# Minibinder substitutions against a Flavobacteriales histidine phosphatase family protein

Target sequence: MYVNFIWFGMPYFYILWIGAFKLTLMKKILFSRHAKSSWLDSSLSDHDRPLNTRGIKSAQLLSKSMHDEFDKVQEVYVSSAKRAQETALELKLDIAKMSTHKKLYTFSCTELEHFIYSIQSDAQYIQLIGHNPAFTDFVNNHSNIRIDNVPTCGMVVLQWDNANDWSDVQCEQARLLLFDVPKRQV

Starting binder: MSDETEEERRERRRKRMIEFSEEKGDQVVQNAKENFEGSKPDDSFIKSQADEIRDGYEDEFPDDEDTKEILEIAEEILQKKIDEEFG

Modelled complex:
């Protein structure tokens, strides 16, 4: 039966099989910038600054509105910074999916690229909780759409349709699938 | 006659942005001296902290609708303070 599609010089069965293979061959990242942080304790290093009250509230609202998207994520990579750790907890993410990475405490797009390209995981959809300008610059350098800024609690989803390994994402432009920013809270 | 002109509101807002950025900038630089062991913070750190300062300004002054100007102010102030402290 499938041999008949080759008759017109185009193997439709082969094209459909390649198309289906491409649909299973992909990588996706949910970039989640940490929530708003506190400046109240001037003795704390930048790494150790916690969330403020508005940041906690915003993350708790996102835990509800983004619940279905968070459930699809297979692995969560979290910056060691206190504000990123607290954001992950207030988003109510599955602790079993989470790991902490000092290398994600970075503001450099180049360092973020190195982290992403070196990921040794079969996961197709991961979440990163991290920092600007690394996140905004990464999105603008690698996606088909440019954005002004990833704000605190901002959520961006990029997809690479042809990546087999995480190192492959450096070889193709991503499609921006989601850019969600929190509305200003009272 | 008691109403502030638009130009007077802009000048007061700008002064407030400068004062906020100076205060938080001092905090950032002092903590950087202690945590970077004499190494000069790079441009990505400066940009990150300027964005964090803008974020803090928006929390303290929620009635200000346009806060893009504070990002440029904070970057300039941070660059100056870091150059003074780290050479």
């Amino acid at each position: 039966m499938y041999v008949n599609f080759i008759w017109f010089g185009m193997p439709y069965f082969y094209i459909l099989w390649i198309g289906a293979f491409k649909l299973t061959l992909m990588k996706k990242i949910l970039f989640s910038r940490h929530a708003k942080s506190s400046w109240l304790d001037s003795s704390l290093s930048d790494h150790d600054r916690p969330l403020n009250t508005r940041g906690i509230k915003s993350a708790q609202l996102l835990s509800k509105s983004m619940h279905d998207e968070f459930d699809k994520v297979q692995e969560v990579y979290v910056s060691s910074a206190k504000r990123a750790q607290e954001t992950a907890l207030e988003l109510k993410l599955d602790i079993a999916k989470m790991s902490t990475h000092k290398k994600l405490y970075t503001f450099s797009c180049t360092e973020l690229e190195h982290f992403i390209y070196s990921i040794q995981s079969d996961a197709q959809y991961i979440q990163l909780i991290g920092h600007n300008p690394a996140f905004t610059d990464f999105v603008n350098n690698h996606s088909n759409i440019r954005i002004d800024n990833v704000p605190t609690c901002g959520m961006v989803v990029l997809q690479w349709d042809n990546a087999n390994d995480w190192s492959d994402v450096q070889c193709e432009q991503a499609r921006l699938l989601l850019f969600d920013v929190p509305k200003r809270q009272v | 006659m008691s109403d502030e002109t638009e130009e007077e509101r802009r000048e007061r807002r700008r002064k407030r942005m400068i004062e906020f950025s100076e205060e938080k900038g001092d905090q950032v630089v002092q903590n950087a001296k202690e945590n970077f062991e004499g190494s000069k913070p790079d441009d990505s750190f400066i940009k990150s902290q300027a964005d964090e300062i803008r974020d803090g300004y928006e929390d303290e002054f929620p009635d200000d609708e346009d806060t893009k100007e504070i990002l440029e102010i904070a970057e300039e102030i941070l660059q100056k303070k870091i150059d003074e402290e780290f050479g």

All structures and effects on binding were predicted computationally, not measured by experiment.

## Val28 to Ala, Asn31 to Gln, Ser44 to Ala

In binder helix 1, Val28 touched target Trp39 and Asn31 hydrogen-bonded to the target's Leu44 backbone; in helix 2, Ser44 met target Phe107 and Ser108. With these substitutions, predicted affinity fell. Gln31 added a bond to the target's Asp41 backbone, but Ala44 lost Ser108 and binder Glu52 lost its salt bridge to target Arg33. Smaller side chains may have loosened the fit.

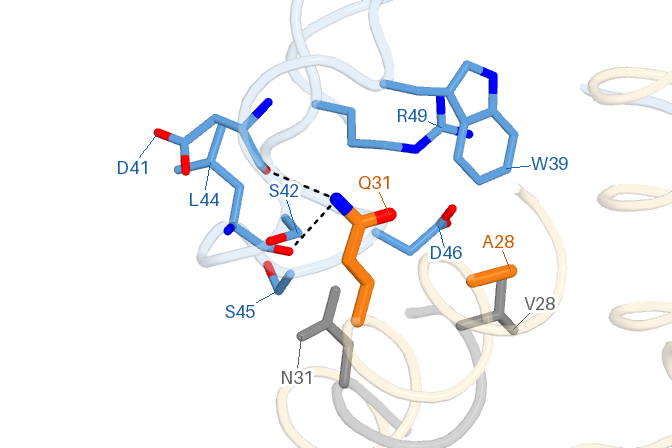
Asn31 to Gln and Val28 to Ala near target Trp39, Asp41 and Leu44, with old side chains gray, new ones orange and target residues blue. Only one of the repeated predictions is pictured each time, with dashes for its possible hydrogen bonds; the description keeps to bonds found in a majority of the models.

## Ser44 to Phe

Ser44 rested against target Phe107 and Ser108. Introduced alone, Phe greatly impaired predicted binding. The ring met target Pro133, Thr136 and Asp137 instead, and the binder shifted, losing helix 1 contacts. In this setting, the bulk apparently favored a poorer placement.

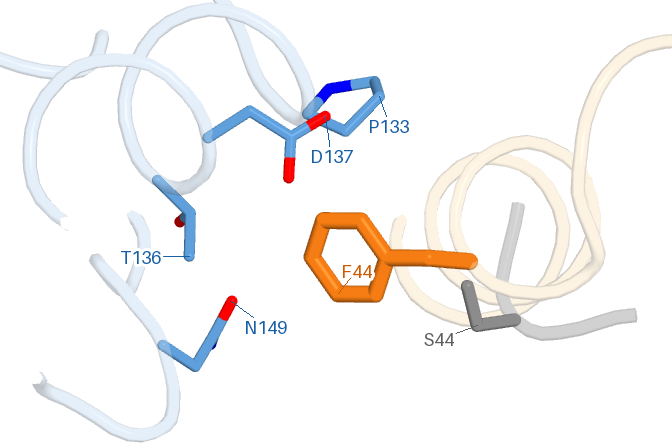
Ser44 to Phe near target Pro133, Thr136 and Asp137, with the old binder overlaid on the new pose.

## Phe45 to His, Asp51 to His, Glu52 to Asp

In helix 2, Phe45 touched target Phe107, Asp51 paired with target Arg33, and Glu52 bridged target Arg33, Arg49 and Arg83. This variant was predicted to bind far more weakly and could not be placed reliably. Removing one carboxylate and shortening another probably left the arginines poorly paired, though His45 may have contributed.

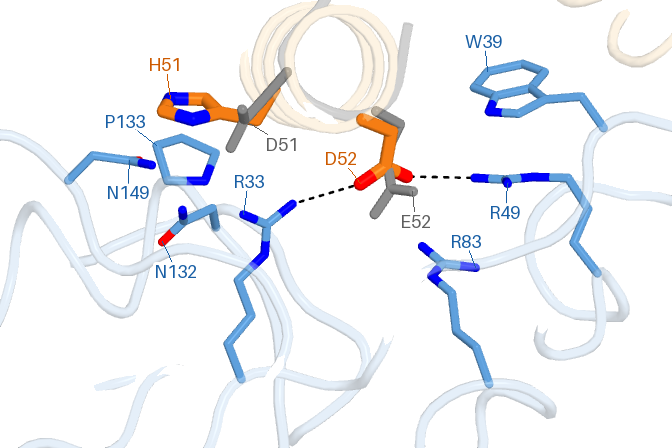
Glu52 to Asp and Asp51 to His near target Arg33, Arg49 and Arg83.

## Ser44 to Trp, Lys47 to Phe, Lys68 to Asn

Ser44 adjoined target Phe107 and Ser108, Lys47 touched target Pro133, and Lys68 in helix 3 paired with target Asp148. Predicted affinity was compromised. Both rings reached Pro133, but neutral Asn68 had no lasting partner; the lost salt bridge may have outweighed the added packing.

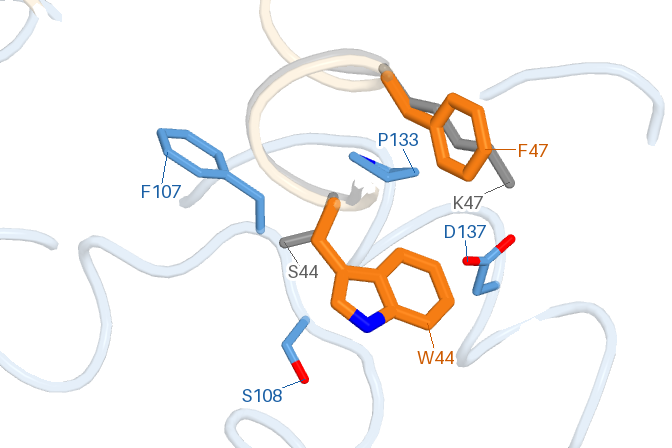
Ser44 to Trp and Lys47 to Phe near target Phe107, Ser108 and Pro133.

## Asp59 to Leu

Late in helix 2, Asp59 formed a salt bridge with target Arg54 and a hydrogen bond with target Asn52. After the substitution, the model showed a large loss in affinity and no dependable pose. Leucine could supply neither interaction, a likely explanation.

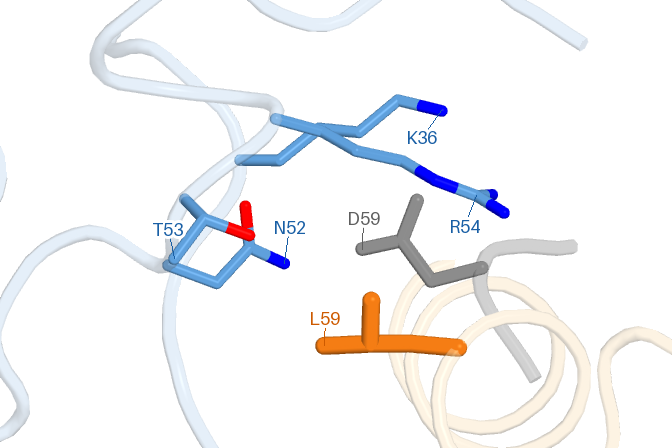
Asp59 to Leu near target Lys36, Asn52 and Arg54.

## Asp55 to Gln

Asp55, in helix 2, paired with target Lys36 and hydrogen-bonded to target Thr152. With Gln, computed affinity dropped. The neutral amide only leaned against Lys36 and the binder moved, suggesting that the charge had helped anchor it.

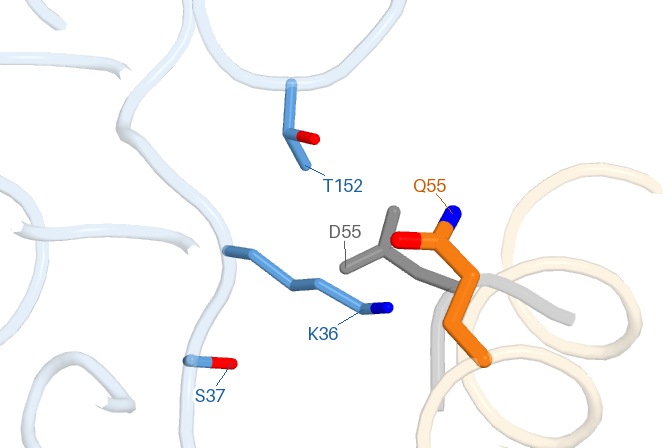
Asp55 to Gln near target Lys36 and Thr152.

## Asn35 to Tyr, Ser44 to Gly, Thr67 to Glu

Asn35 in helix 1 grazed target Ser45, Ser44 touched target Phe107 and Ser108, and Thr67 in helix 3 had no regular partner. Together, the substitutions severely impaired predicted binding. Glu67 paired with target Arg184, but Tyr35 and Gly44 made little contact, and binder Asp51 and Asp55 lost hydrogen bonds. Glycine may have unsettled helix 2.

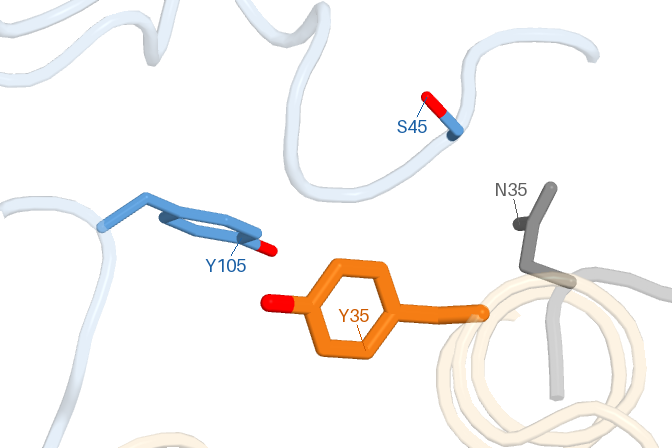
Asn35 to Tyr near target Ser45 and Tyr105.

## Ile53 to Tyr

Ile53, in helix 2, lay against target Trp39. The Tyr variant was a much weaker binder in the model. The ring still touched Trp39, but the binder shifted and lost contacts at both helices 1 and 2. Tyrosine was probably too large here.

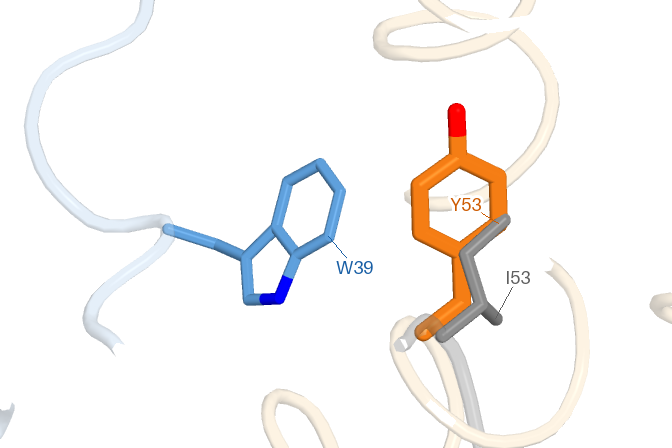
Ile53 to Tyr beside target Trp39.

## Lys47 to Tyr

Lys47 rested on target Pro133. Predicted affinity was reduced by Tyr. The ring kept that contact, while binder Glu52 lost its bridge to target Arg33. Local contacts did not explain this more distant loss.

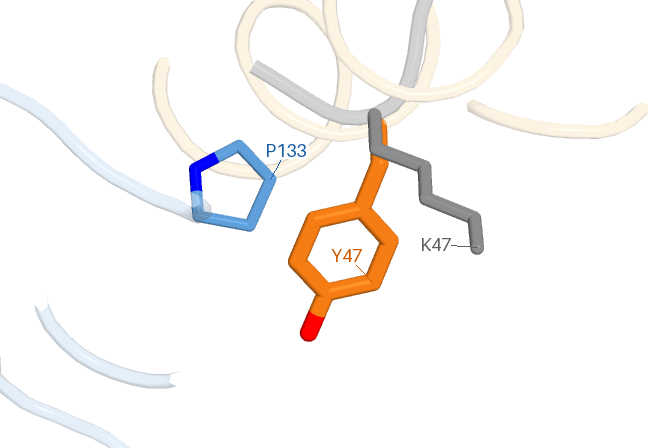
Lys47 to Tyr beside target Pro133.

## Lys24 to Ile, Asn35 to Arg, Asp59 to Met

Lys24 in helix 1 touched target Trp39, Asn35 skimmed target Ser45, and Asp59 engaged target Asn52 and Arg54. After these substitutions, computed affinity was far below the working design's. The pose moved, Ile24 kept Trp39, and Arg35 reached target Tyr105 and Phe107, but Met59 touched only target Lys36. As with Leu59, the missing carboxylate was a plausible cause.

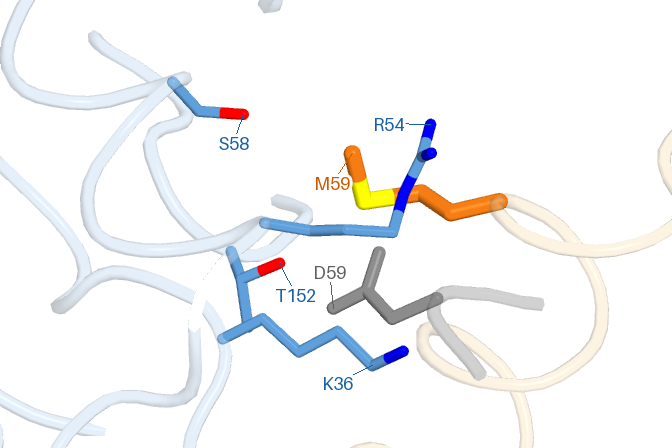
Asp59 to Met near target Lys36 and Arg54, with the old binder overlaid on the new pose.

## Gln30 to Lys

Gln30, in helix 1, made no persistent target contact. With Lys, predicted affinity rose, and this became the working design. Lys30 made none either, but binder Gln27 gained a bond to the target's Asp41 backbone, and binder Asn31 and Gln49 added packing. Any benefit seemed indirect, and its cause was unclear.

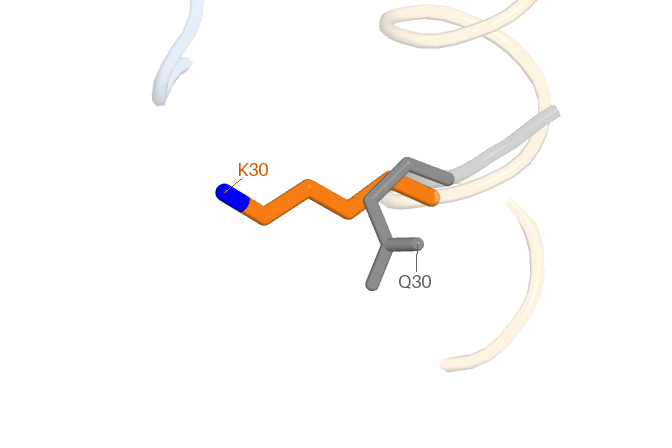
Gln30 to Lys, with no target residue near enough to draw.

## Asn35 to Leu, Ser44 to Phe, Gly56 to Ala

Asn35 brushed target Ser45 and its neighbors, Ser44 met target Phe107 and Ser108, and Gly56 in helix 2 scarcely reached target Trp39. Added to the Lys30 design, these substitutions improved predicted binding and were carried forward. Leu35 settled against Ser45, Ala56 against Trp39, and Phe44 against Phe107 and Ser108. Better packing and alanine's helix preference may have helped. No substitution could be credited individually, and the earlier result with Phe44 suggested that its effect depended on context.

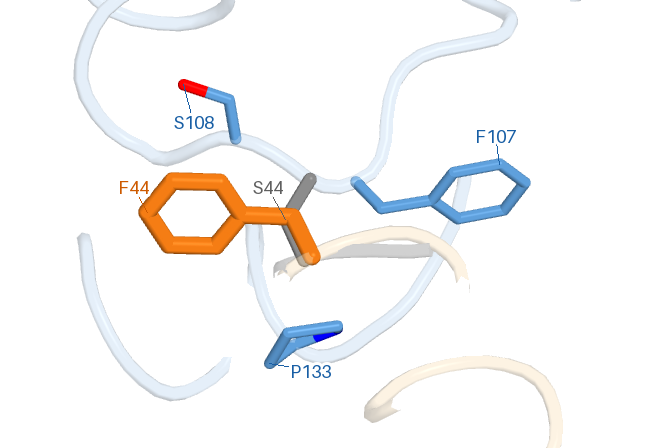
Ser44 to Phe near target Phe107, Ser108 and Pro133.

## Asp55 to Glu

Asp55 still engaged target Lys36 and Thr152. The Glu variant was predicted to bind about as well as the working design, which was retained. Glu55 kept both partners and reached target Arg33, while binder Glu52 came close to the like-charged target Asp46. Alongside Gln55, this suggested that charge mattered more than length.

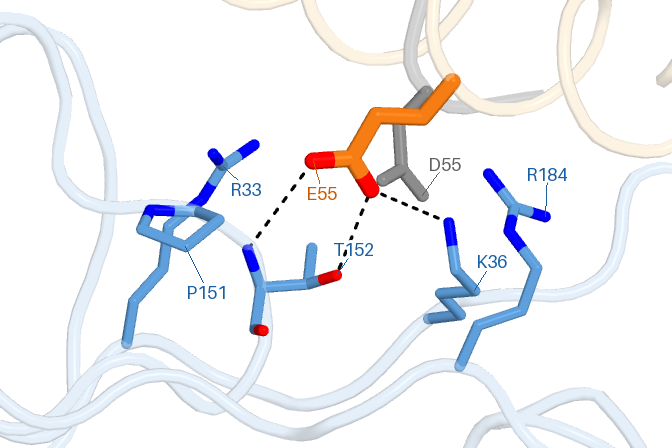
Asp55 to Glu near target Arg33, Lys36 and Thr152.

## Ser48 to Val

Ser48, in helix 2, sat against target Phe107. Predicted affinity was severely compromised by Val, and no reliable pose emerged. A branched side chain may have crowded this spot or strained the helix.

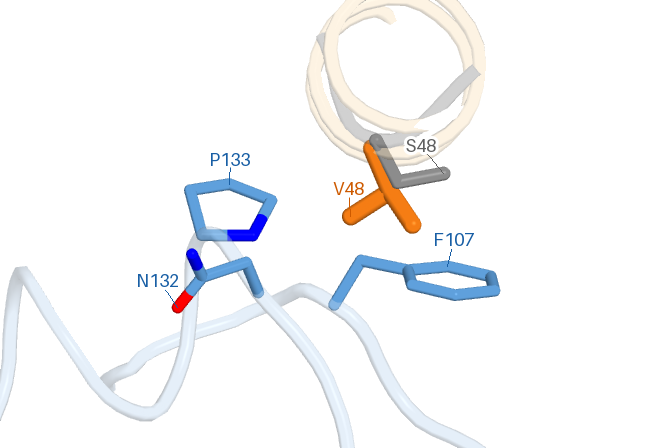
Ser48 to Val near target Phe107, Asn132 and Pro133, with the variant overlaid on the earlier pose.

## Glu52 to Arg, Ile53 to Leu, Pro62 to Ile

Glu52 bridged target Arg33, Arg49 and Arg83, Ile53 touched target Trp39, and loop residue Pro62 had no stable partner. After the substitutions, modelled affinity fell steeply and the placement was uncertain. Putting a positive charge among arginines was the likeliest cause, although it was not tested alone.

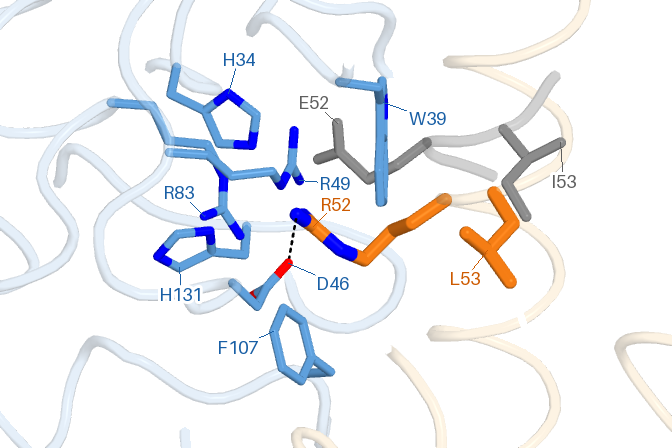
Glu52 to Arg and Ile53 to Leu near target Trp39, Arg49 and Arg83.

## Gln49 to Arg

Gln49, in helix 2, hydrogen-bonded to target Asp46. With Arg, predicted affinity fell sharply. The new side chain paired with Asp46 but approached target Arg49 and Arg83, and helix 1 lost hydrogen bonds to the target backbone. Repulsion probably outweighed the salt bridge.

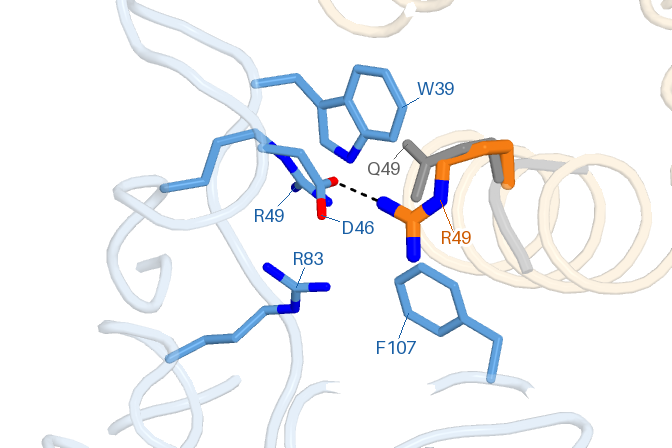
Gln49 to Arg near target Asp46, Arg49 and Arg83.

## The final design and what the predictions favor

The best design carried Gln30 to Lys, Asn35 to Leu, Ser44 to Phe and Gly56 to Ala. It had a confidently modelled interface and was predicted to bind far better than the start.

Final binder: MSDETEEERRERRRKRMIEFSEEKGDQVVKNAKELFEGSKPDDFFIKSQADEIRDAYEDEFPDDEDTKEILEIAEEILQKKIDEEFG

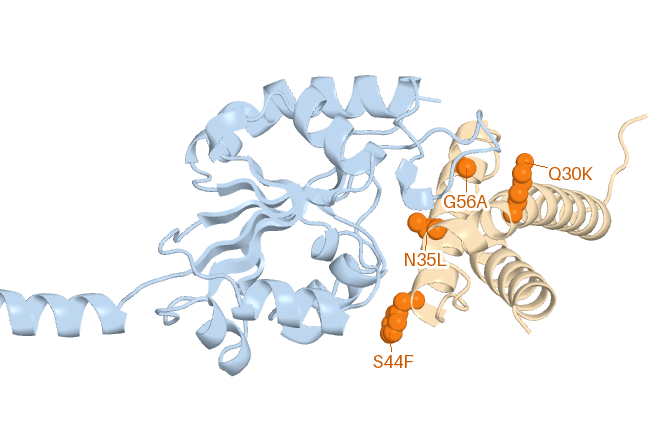
The final complex, with the target pale blue, the binder pale orange and the substituted side chains as orange spheres.

The predictions favored an acidic face on binder helix 2: Asp51 toward target Arg33, Glu52 among the target's arginines, Asp or Glu at 55 toward target Lys36, and Asp59 toward target Arg54. Neutral Gln49 suited target Asp46 better than arginine did.

Around these charges, they favored closely fitted packing. Binder Lys24, Gln27, Val28, Ile53 and Ala56 surrounded target Trp39, while Asn31 bonded to the nearby target backbone. Binder Phe45 and the small Ser48 met target Phe107, joined by Phe44, which was favored only in the design that also carried Lys30, Leu35 and Ala56.

They disfavored removing the acidic charges, adding positive charge beside the target's arginines, and placing Tyr at binder positions 47 or 53 or Val at 48.